Side-chain substitutions in a minibinder against a DUF1456 family protein from Shewanellaceae

Target sequence: MTNNDILRRLRFALNIHDSKMIRMFARVHREMEPELLLALMKKEDEEDYRPCDNRTLCQFLDALIIEKRGMKPGAGVPQPTNELNNNIILKKIRIALQYKEEDFIEMLALANFRLSKSELSALFRNPDQKNYRYCGDQVMRNFLKGLSIKLRGK

Starting binder sequence: MREEVLAALERRFSPERARKILEFLEEQGIDLDVVLEWLAEDDDPSVARDYFEYAVEVIKQARQ

A model of the two together, with the target as the first chain:
């Protein structure tokens, strides 16, 4: 599962139009050109496809947090990192949407995928804590599918 | 006020970490009512902790 897939599925589920995407990137000091945005939405086998790097997906997720939660006085603009995995992506989504563990279980269930509460909780632990569990692509794909069903009916 | 903020942080973090976070935010000049407003945005303790940790990391990055 590529960062392009995650970005495309997130914007679909949240119904974010191109102009709003560009304004969101601007809030995190990323001047997103419309041509690049269109290229990031392409599938790998389409003409003009551009791979979405970790920095760009991180910027989108930070912009989503600002969009949903606002800018905090004194906090400043978040800076992107190159280190990004499904656990970090899910955590940023959790923060943006204010989703507790029950909400994640609901989204997964909408996609006919089951995790126990303890299995889900392990995905949000810090990597150096015991009981930390890496989030696989199957979990991410089913969460994004469930989110789309919940928010868009499809 | 300081006691209220510390108590709120202790509901999300260990007592040692709550104290260190509070000291850091005070050093950065963040008003304690702002801290309380941040902590009150989420009813769920895990979401509140994750969001608050995220906000602290954003502040740390800006000060580097």
């Amino acid at each position: 599962m590529t960062n392009n897939d995650i970005l495309r599925r997130l914007r679909f589920a949240l119904n974010i139009h191109d102009s709003k995407m560009i304004r969101m990137f601007a809030r995190v000091h990323r001047e997103m050109e419309p041509e690049l945005l269109l290229a990031l939405m392409k599938k790998e086998d389409e003409e003009d496809y551009r791979p979405c790097d970790n920095r760009t997906l991180c910027q989108f997720l930070d912009a989503l947090i600002i969009e949903k939660r606002g800018m905090k006085p004194g906090a400043g603009v978040p800076q992107p990192t190159n280190e990004l995995n499904n656990n970090i992506i899910l955590k940023k989504i959790r923060i943006a949407l204010q989703y507790k563990e029950e909400d994640f279980i609901e989204m997964l269930a909408l996609a006919n995928f089951r995790l126990s509460k303890s299995e889900l909780s392990a995905l949000f632990r810090n990597p150096d804590q015991k009981n930390y569990r890496y989030c696989g692509d199957q979990v991410m794909r089913n969460f994004l599918k469930g989110l789309s069903i919940k928010l868009r009916g499809k | 006020m300081r006691e209220e903020v510390l108590a709120a942080l202790e509901r999300r973090f260990s007592p040692e970490r709550a104290r260190k976070i509070l000291e850091f935010l005070e050093e950065q000049g963040i008003d304690l009512d702002v801290v309380l407003e941040w902590l009150a945005e989420d009813d769920d303790p895990s979401v509140a902790r994750d969001y608050f940790e995220y906000a602290v990391e954003v502040i740390k990055q800006a000060r580097q």

All structures and binding outcomes described here were computed rather than measured.

1. All told, the I30S+Q61D design was predicted to bind far more weakly than the starting binder. Binder I30 had rested against target G74, and Q61, on the binder's fourth helix, had hydrogen bonded to the backbone of target Q79. Serine offers less nonpolar surface and aspartate cannot donate a hydrogen bond, but the variant had no reliable modelled placement in which to check either effect.

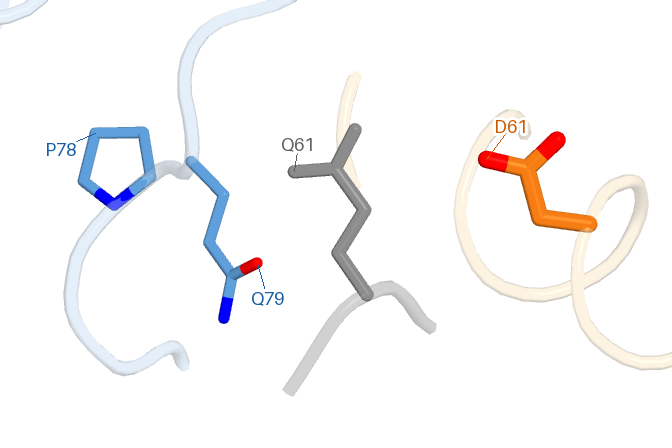
Q61D near target P78 and Q79, overlaid on the earlier pose, with the old side chain gray, the new one orange and target residues blue. These views use one predicted model apiece and draw its polar contacts as dashes; only those that persist from model to model count as bonds in the text.

2. With E41A+D42L+D44E+Y54F, the model indicated a greatly weakened interface and no dependable arrangement of the chains. Binder E41 had formed salt bridges with target R69 and K72, while D42 had paired with R69 and hydrogen bonded to Q98. Alanine and leucine can supply neither interaction. Phenylalanine kept the ring that had lain against target I65 and I95 but lacked the hydroxyl bonded to D62, and D44E lengthened a loop residue beside target K100. Any of these could have contributed.

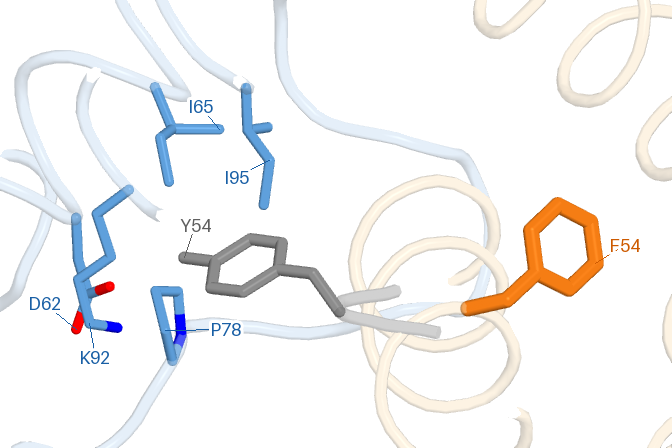
Y54F overlaid on the earlier pose, near target D62, I65 and I95.

3. Put simply, E41Q+D50E made the predicted hold on the target much looser. Binder Q41 still reached target R69 and K72, but through hydrogen bonds in place of salt bridges. On helix 4, E50 stayed against target K91 and I95 but lost R94, which now hydrogen bonded to binder S46. A neutral amide plausibly suited the two positive side chains less well than a carboxylate, although the substitutions were not separated.

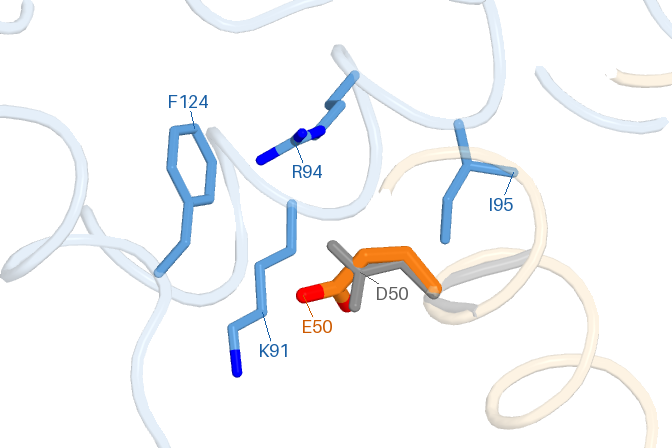
D50E with target K91, R94, I95 and F124.

4. For V34A+E41L+D42Y+D44E, the computed verdict was a severely impaired binder that could not be placed with confidence. Binder V34 had only grazed target P73, and D44E preserved its charge. The more drastic chemistry was at positions 41 and 42, where bulky, uncharged side chains replaced both acidic partners of target R69, a likely source of the loss.

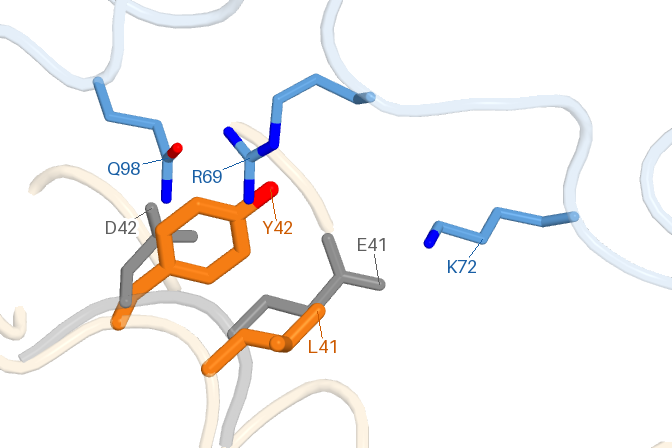
E41L and D42Y overlaid on the earlier pose, with target R69, K72 and Q98.

5. With the starting binder still the baseline, S46W+Y54V sharply lowered predicted affinity, and no trustworthy complex emerged. Binder S46 had been at the fringe of target R94, where tryptophan may have been too large. Valine at position 54 could reproduce neither the tyrosine's broad contact with target I65 and I95 nor its hydrogen bond to D62.

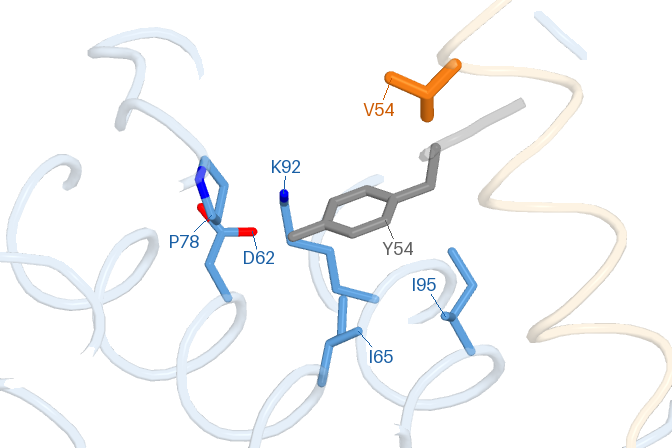
Y54V overlaid on the earlier pose, near target D62, I65 and I95.

6. Carrying D44E+Y51E+Y54T+I59W, the binder was expected to bind far worse than the best design so far. Binder Y51 had lain against target R69, K72 and I95, with a hydrogen bond to K72. Replacing both it and Y54 removed the aromatic surface around target I95, while tryptophan added bulk where I59 had met target A75. The missing rings were a plausible cause, but the modelled position was too uncertain to show this.

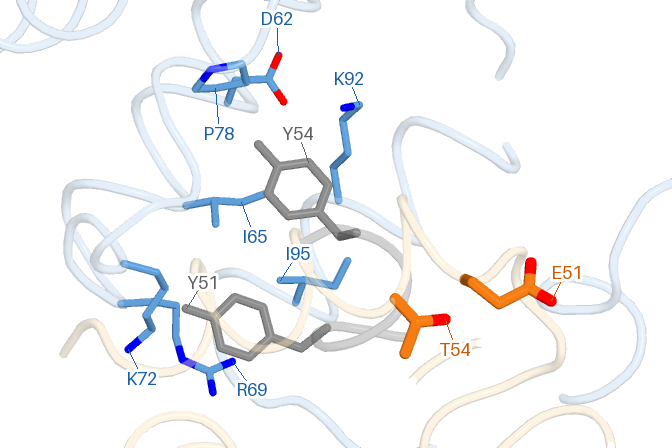
Y51E and Y54T overlaid on the earlier pose, near target D62, I65, R69, K72 and I95.

7. Overall, the W38Y+Q61E design bound more weakly in the prediction. On helix 3, tyrosine kept the tryptophan's contact with target K72. Binder E61 still touched target Q79, though without the backbone hydrogen bond. Elsewhere, binder Y51 lost its packing against target K72 and binder V58 its contact with target A75, suggesting a looser fit along this target loop.

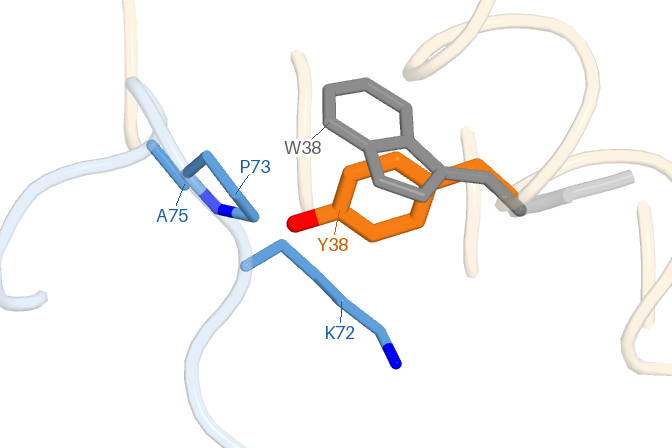
W38Y with target K72, P73 and A75.

8. For I30W+E41K, the model pointed to a much weaker interface. Lysine at binder position 41 gave up both salt bridges and put a positive charge near target K72, and binder R49 came close to the similarly charged target R94. W30 only skimmed target residues K72 to A75, and the same Y51 and V58 contacts disappeared as in design 7. Electrostatic repulsion probably contributed.

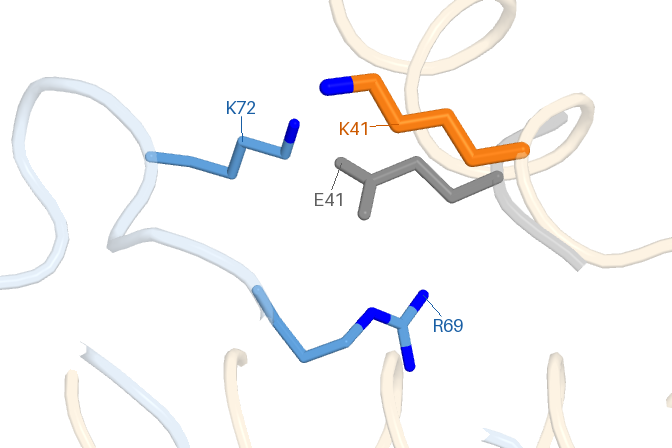
E41K with target R69 and K72.

9. In short, Y51W+R63E was predicted to make the binder adhere much less tightly, leaving its position unresolved. Binder R63 had scarcely reached target G74, whereas Y51 had been set among target R69, K72 and I95. The larger indole may not have fitted that space, though an effect of the charge reversal could not be excluded.

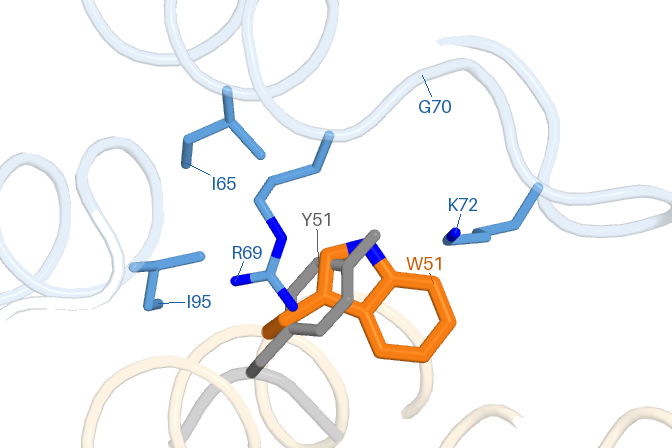
Y51W overlaid on the earlier pose, near target R69, K72 and I95.

10. The assessment of S46G+D50L was an improved binder in the model, and it became the best design so far. Binder L50 lay against target K91, R94 and I95, as aspartate had, while G46 remained marginal to R94. The salt bridge to R94 passed from position 50 to binder D44. Leucine probably suited I95 and the hydrocarbon stems of the two basic residues, with D44 supplying the countercharge that R94 had lacked in design 3. The gain came despite the loss of backbone hydrogen bonds from binder E41 to target Q98 and binder Q61 to target Q79, and of binder V47's contact with target K100.

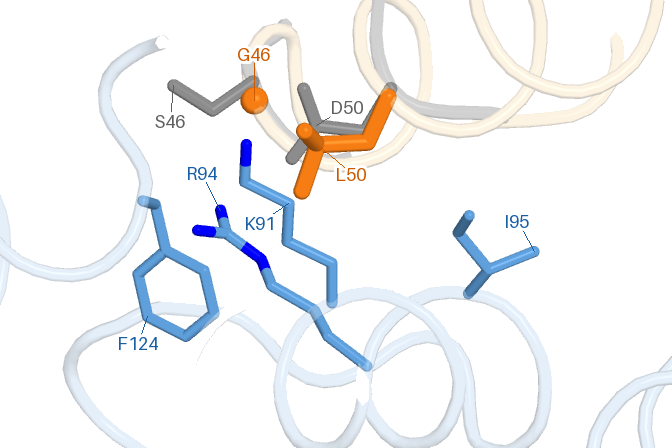
D50L and S46G with target K91, R94, I95 and F124.

11. Against design 10, E37A+I59V+Q61A+A62N raised predicted affinity, and all four substitutions were carried forward. Binder position 62 had made no lasting contact, but asparagine there hydrogen bonded to target Q79 and to the backbone of A75 and V77. An amide can both donate and accept hydrogen bonds, which suits a loop with exposed peptide groups. Binder V59 kept the contact with target A75, A61 settled against Q79, and position 37 stayed off the interface. Binder W38 also gained contact with target A75 and a hydrogen bond to the P73 backbone. N62 was a likely contributor, although it was not tested alone.

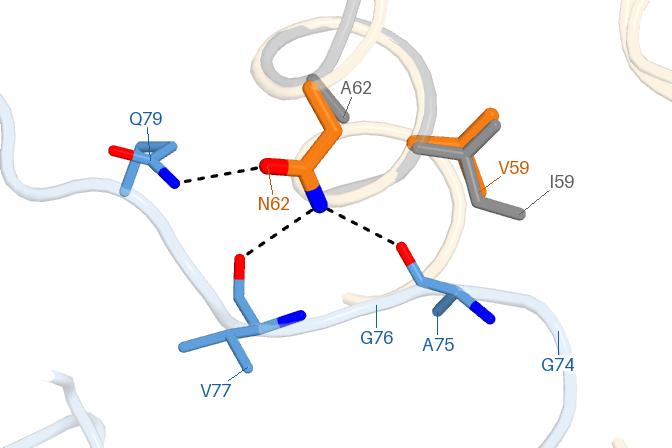
A62N and I59V beside the target loop, including A75, V77 and Q79.

12. With E41V+D44Q+E53D+Y54F in place, the binder was predicted to fare far worse than design 11, and had no credible bound orientation. The substitutions removed the charges paired with target R69 and K72 at position 41 and with R94 at position 44. They also shortened binder E53, which had hydrogen bonded to target N126, and deleted the hydroxyl that reached target D62. The loss may have reflected several of these polar contacts together.

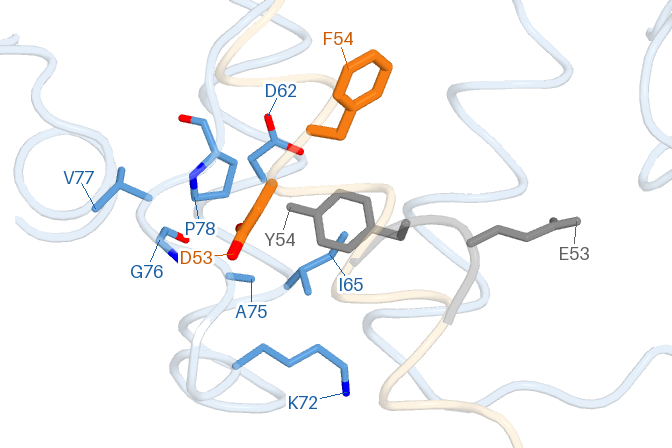
Y54F and E53D overlaid on the earlier pose, with target residues including D62, I65 and P78.

13. Taken together, D42H+D44E+V47Y+Y54I gave much weaker predicted binding and an unreliable complex. Histidine was probably a poor replacement for the aspartate facing target R69, and tyrosine may have crowded the space that binder V47 had occupied against target R94 and Q98. Isoleucine kept position 54 hydrophobic but offered no ring or hydroxyl. D44E again appeared only alongside harsher changes, so its own effect remained unknown.

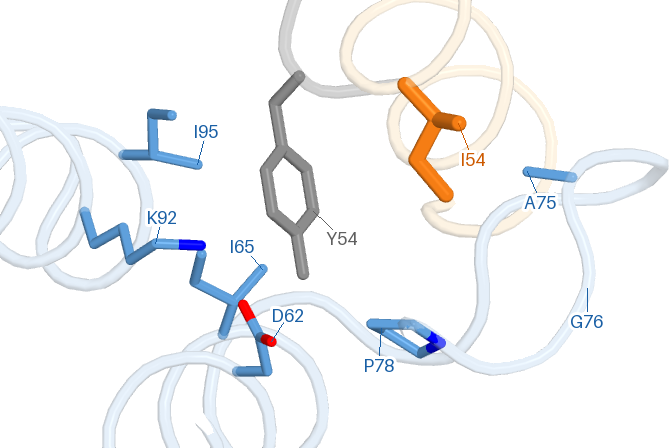
Y54I overlaid on the earlier pose, near target D62, I65 and I95.

14. For D44W+Y51W, the calculation showed a heavily weakened interface with no well-defined position. Tryptophan at binder position 44 could not maintain the salt bridge to target R94. The same large ring at position 51 had now accompanied a steep decline twice, consistent with limited room among target R69, K72 and I95, though neither design isolated it.

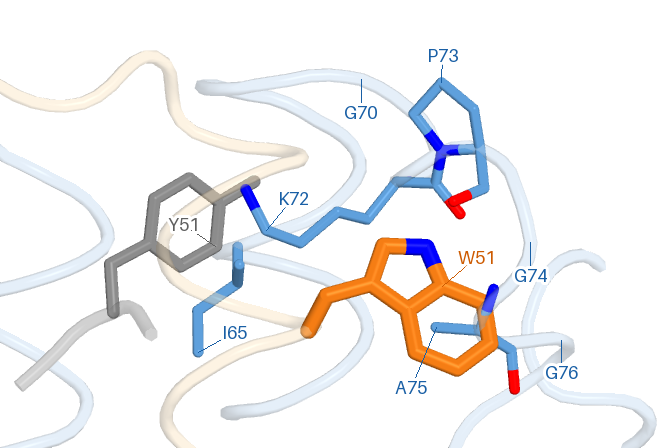
Y51W overlaid on the earlier pose, near target I65, G70 and K72.

15. Stated plainly, A7R+I21V+A55L+K60R tightened the predicted hold on the target, and this variant replaced design 11 as the best design so far. Only position 55 of the four made steady contact, with leucine resting against target K72 as alanine had. Binder E41 now lay against K72 in addition to pairing with it, while W38 exchanged its K72 contact for one with target G74. Leucine may have covered the lysine's hydrocarbon stem more fully, but the other substitutions could have acted through the binder's fold.

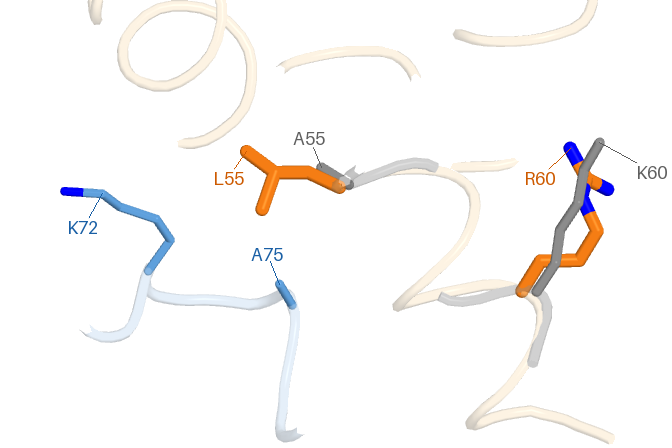
A55L and K60R with target K72 and A75.

16. On D42A+R49Y+Y54R+L55A, the predicted verdict was a badly impaired binder whose placement was uncertain. Alanine removed binder D42's links to target R69 and Q98 and undid the enlargement at position 55, while R49 had only brushed target N126. Arginine at position 54 might in principle pair with target D62, but it would also put a charge beside the nonpolar I65 and I95.

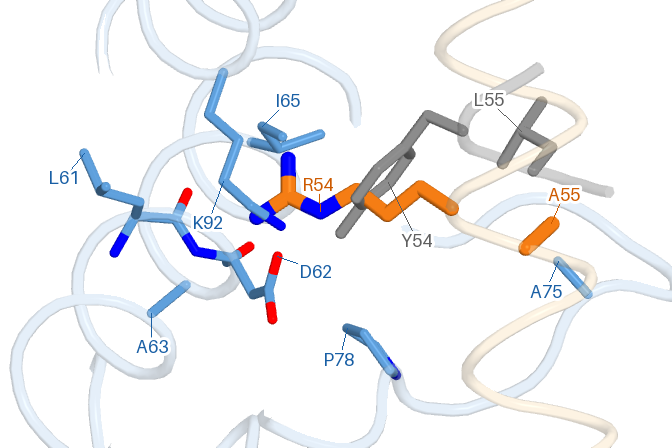
Y54R and L55A overlaid on the earlier pose, near target D62, I65 and A75.

17. Relative to design 15, D31P+A40L kept predicted affinity at about the baseline, and the pair was not retained. Neither the binder's loop position 31 nor position 40 on helix 3 had a persistent target contact before or after, which was consistent with the lack of effect.

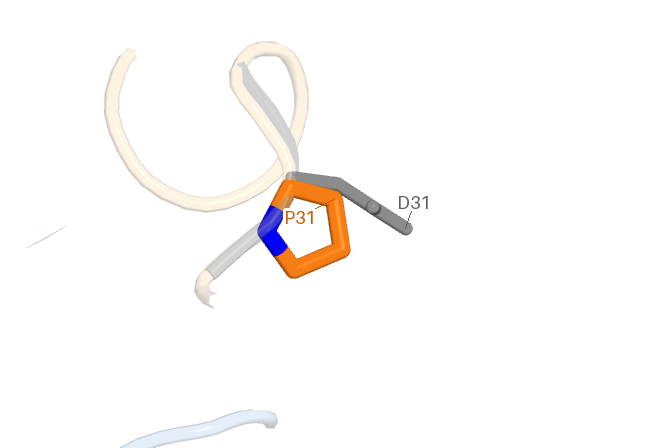
D31P, with no target residue close enough to be drawn.

18. Bearing E41Q+Y51V+Y54L+N62Q, the binder was predicted to bind far worse than the best design so far, and it adopted a different pose. Binder Q41, L54 and Q62 made no sustained contacts, and V51 merely grazed target S19. Giving up a charge, both tyrosine rings and the shorter amide at once apparently left too little to hold the original site.

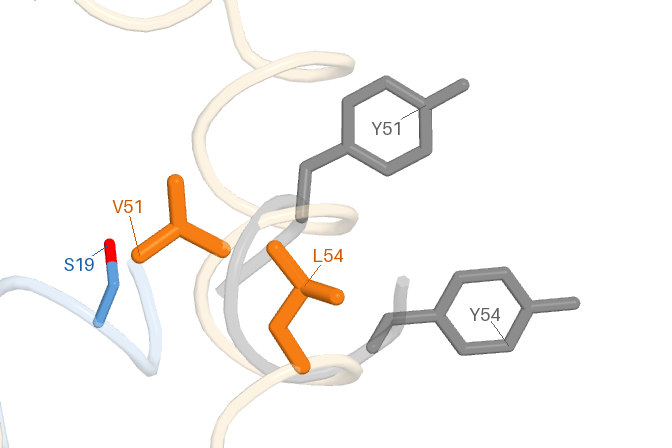
Y54L and Y51V near target S19, with the old binder overlaid on the new pose.

19. On balance, the E41R+D44E+Y51F+L55D design was expected to bind far more weakly, and the model could not position it reliably. Arginine at binder position 41 would face the like charges of target R69 and K72, and aspartate replaced the leucine against K72. Y51F and D44E were chemically milder, but their effects could not be separated from the rest.

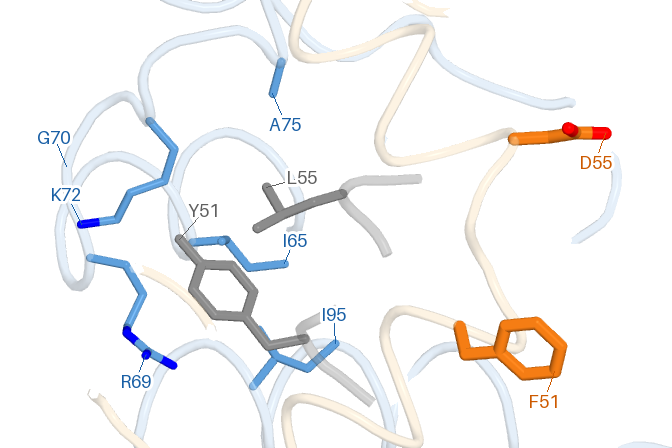
Y51F and L55D overlaid on the earlier pose, near target R69, K72 and I95.

The best design overall was design 15, which combined its own substitutions with those of designs 10 and 11. It was predicted to bind far better than the starting binder, with a confidently modelled interface.

Final binder sequence: MREEVLRALERRFSPERARKVLEFLEEQGIDLDVVLAWLAEDDDPGVARLYFEYLVEVVRANRQ

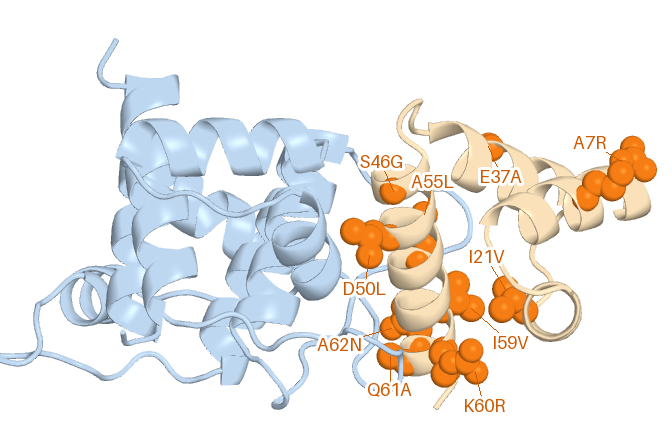
The whole final complex, with the target pale blue, the binder pale orange and side chains that differ from the start as orange spheres.

The predictions favored acidic residues opposite the target's basic ones: binder E41 against R69 and K72, D42 against R69, and D44 against R94. Along helix 4, they favored a compact V47 beside target R94 and Q98, a hydrophobic L50 against K91, R94 and I95, and tyrosines at 51 and 54 around I95, with Y54 also hydrogen bonding to D62. The target loop from K72 to Q79 was best matched by nonpolar side chains at binder positions 30, 34, 55, 58, 59 and 61, with W38 and N62 hydrogen bonding to its backbone.

The predictions disfavored designs that neutralized or reversed the acidic charges at 41, 42 or 44, replaced either tyrosine, or put an acid at 61. Because every design combined substitutions, these preferences were inferences from groups of changes, best supported at positions 41, 51 and 54, where many different replacements all accompanied large predicted losses.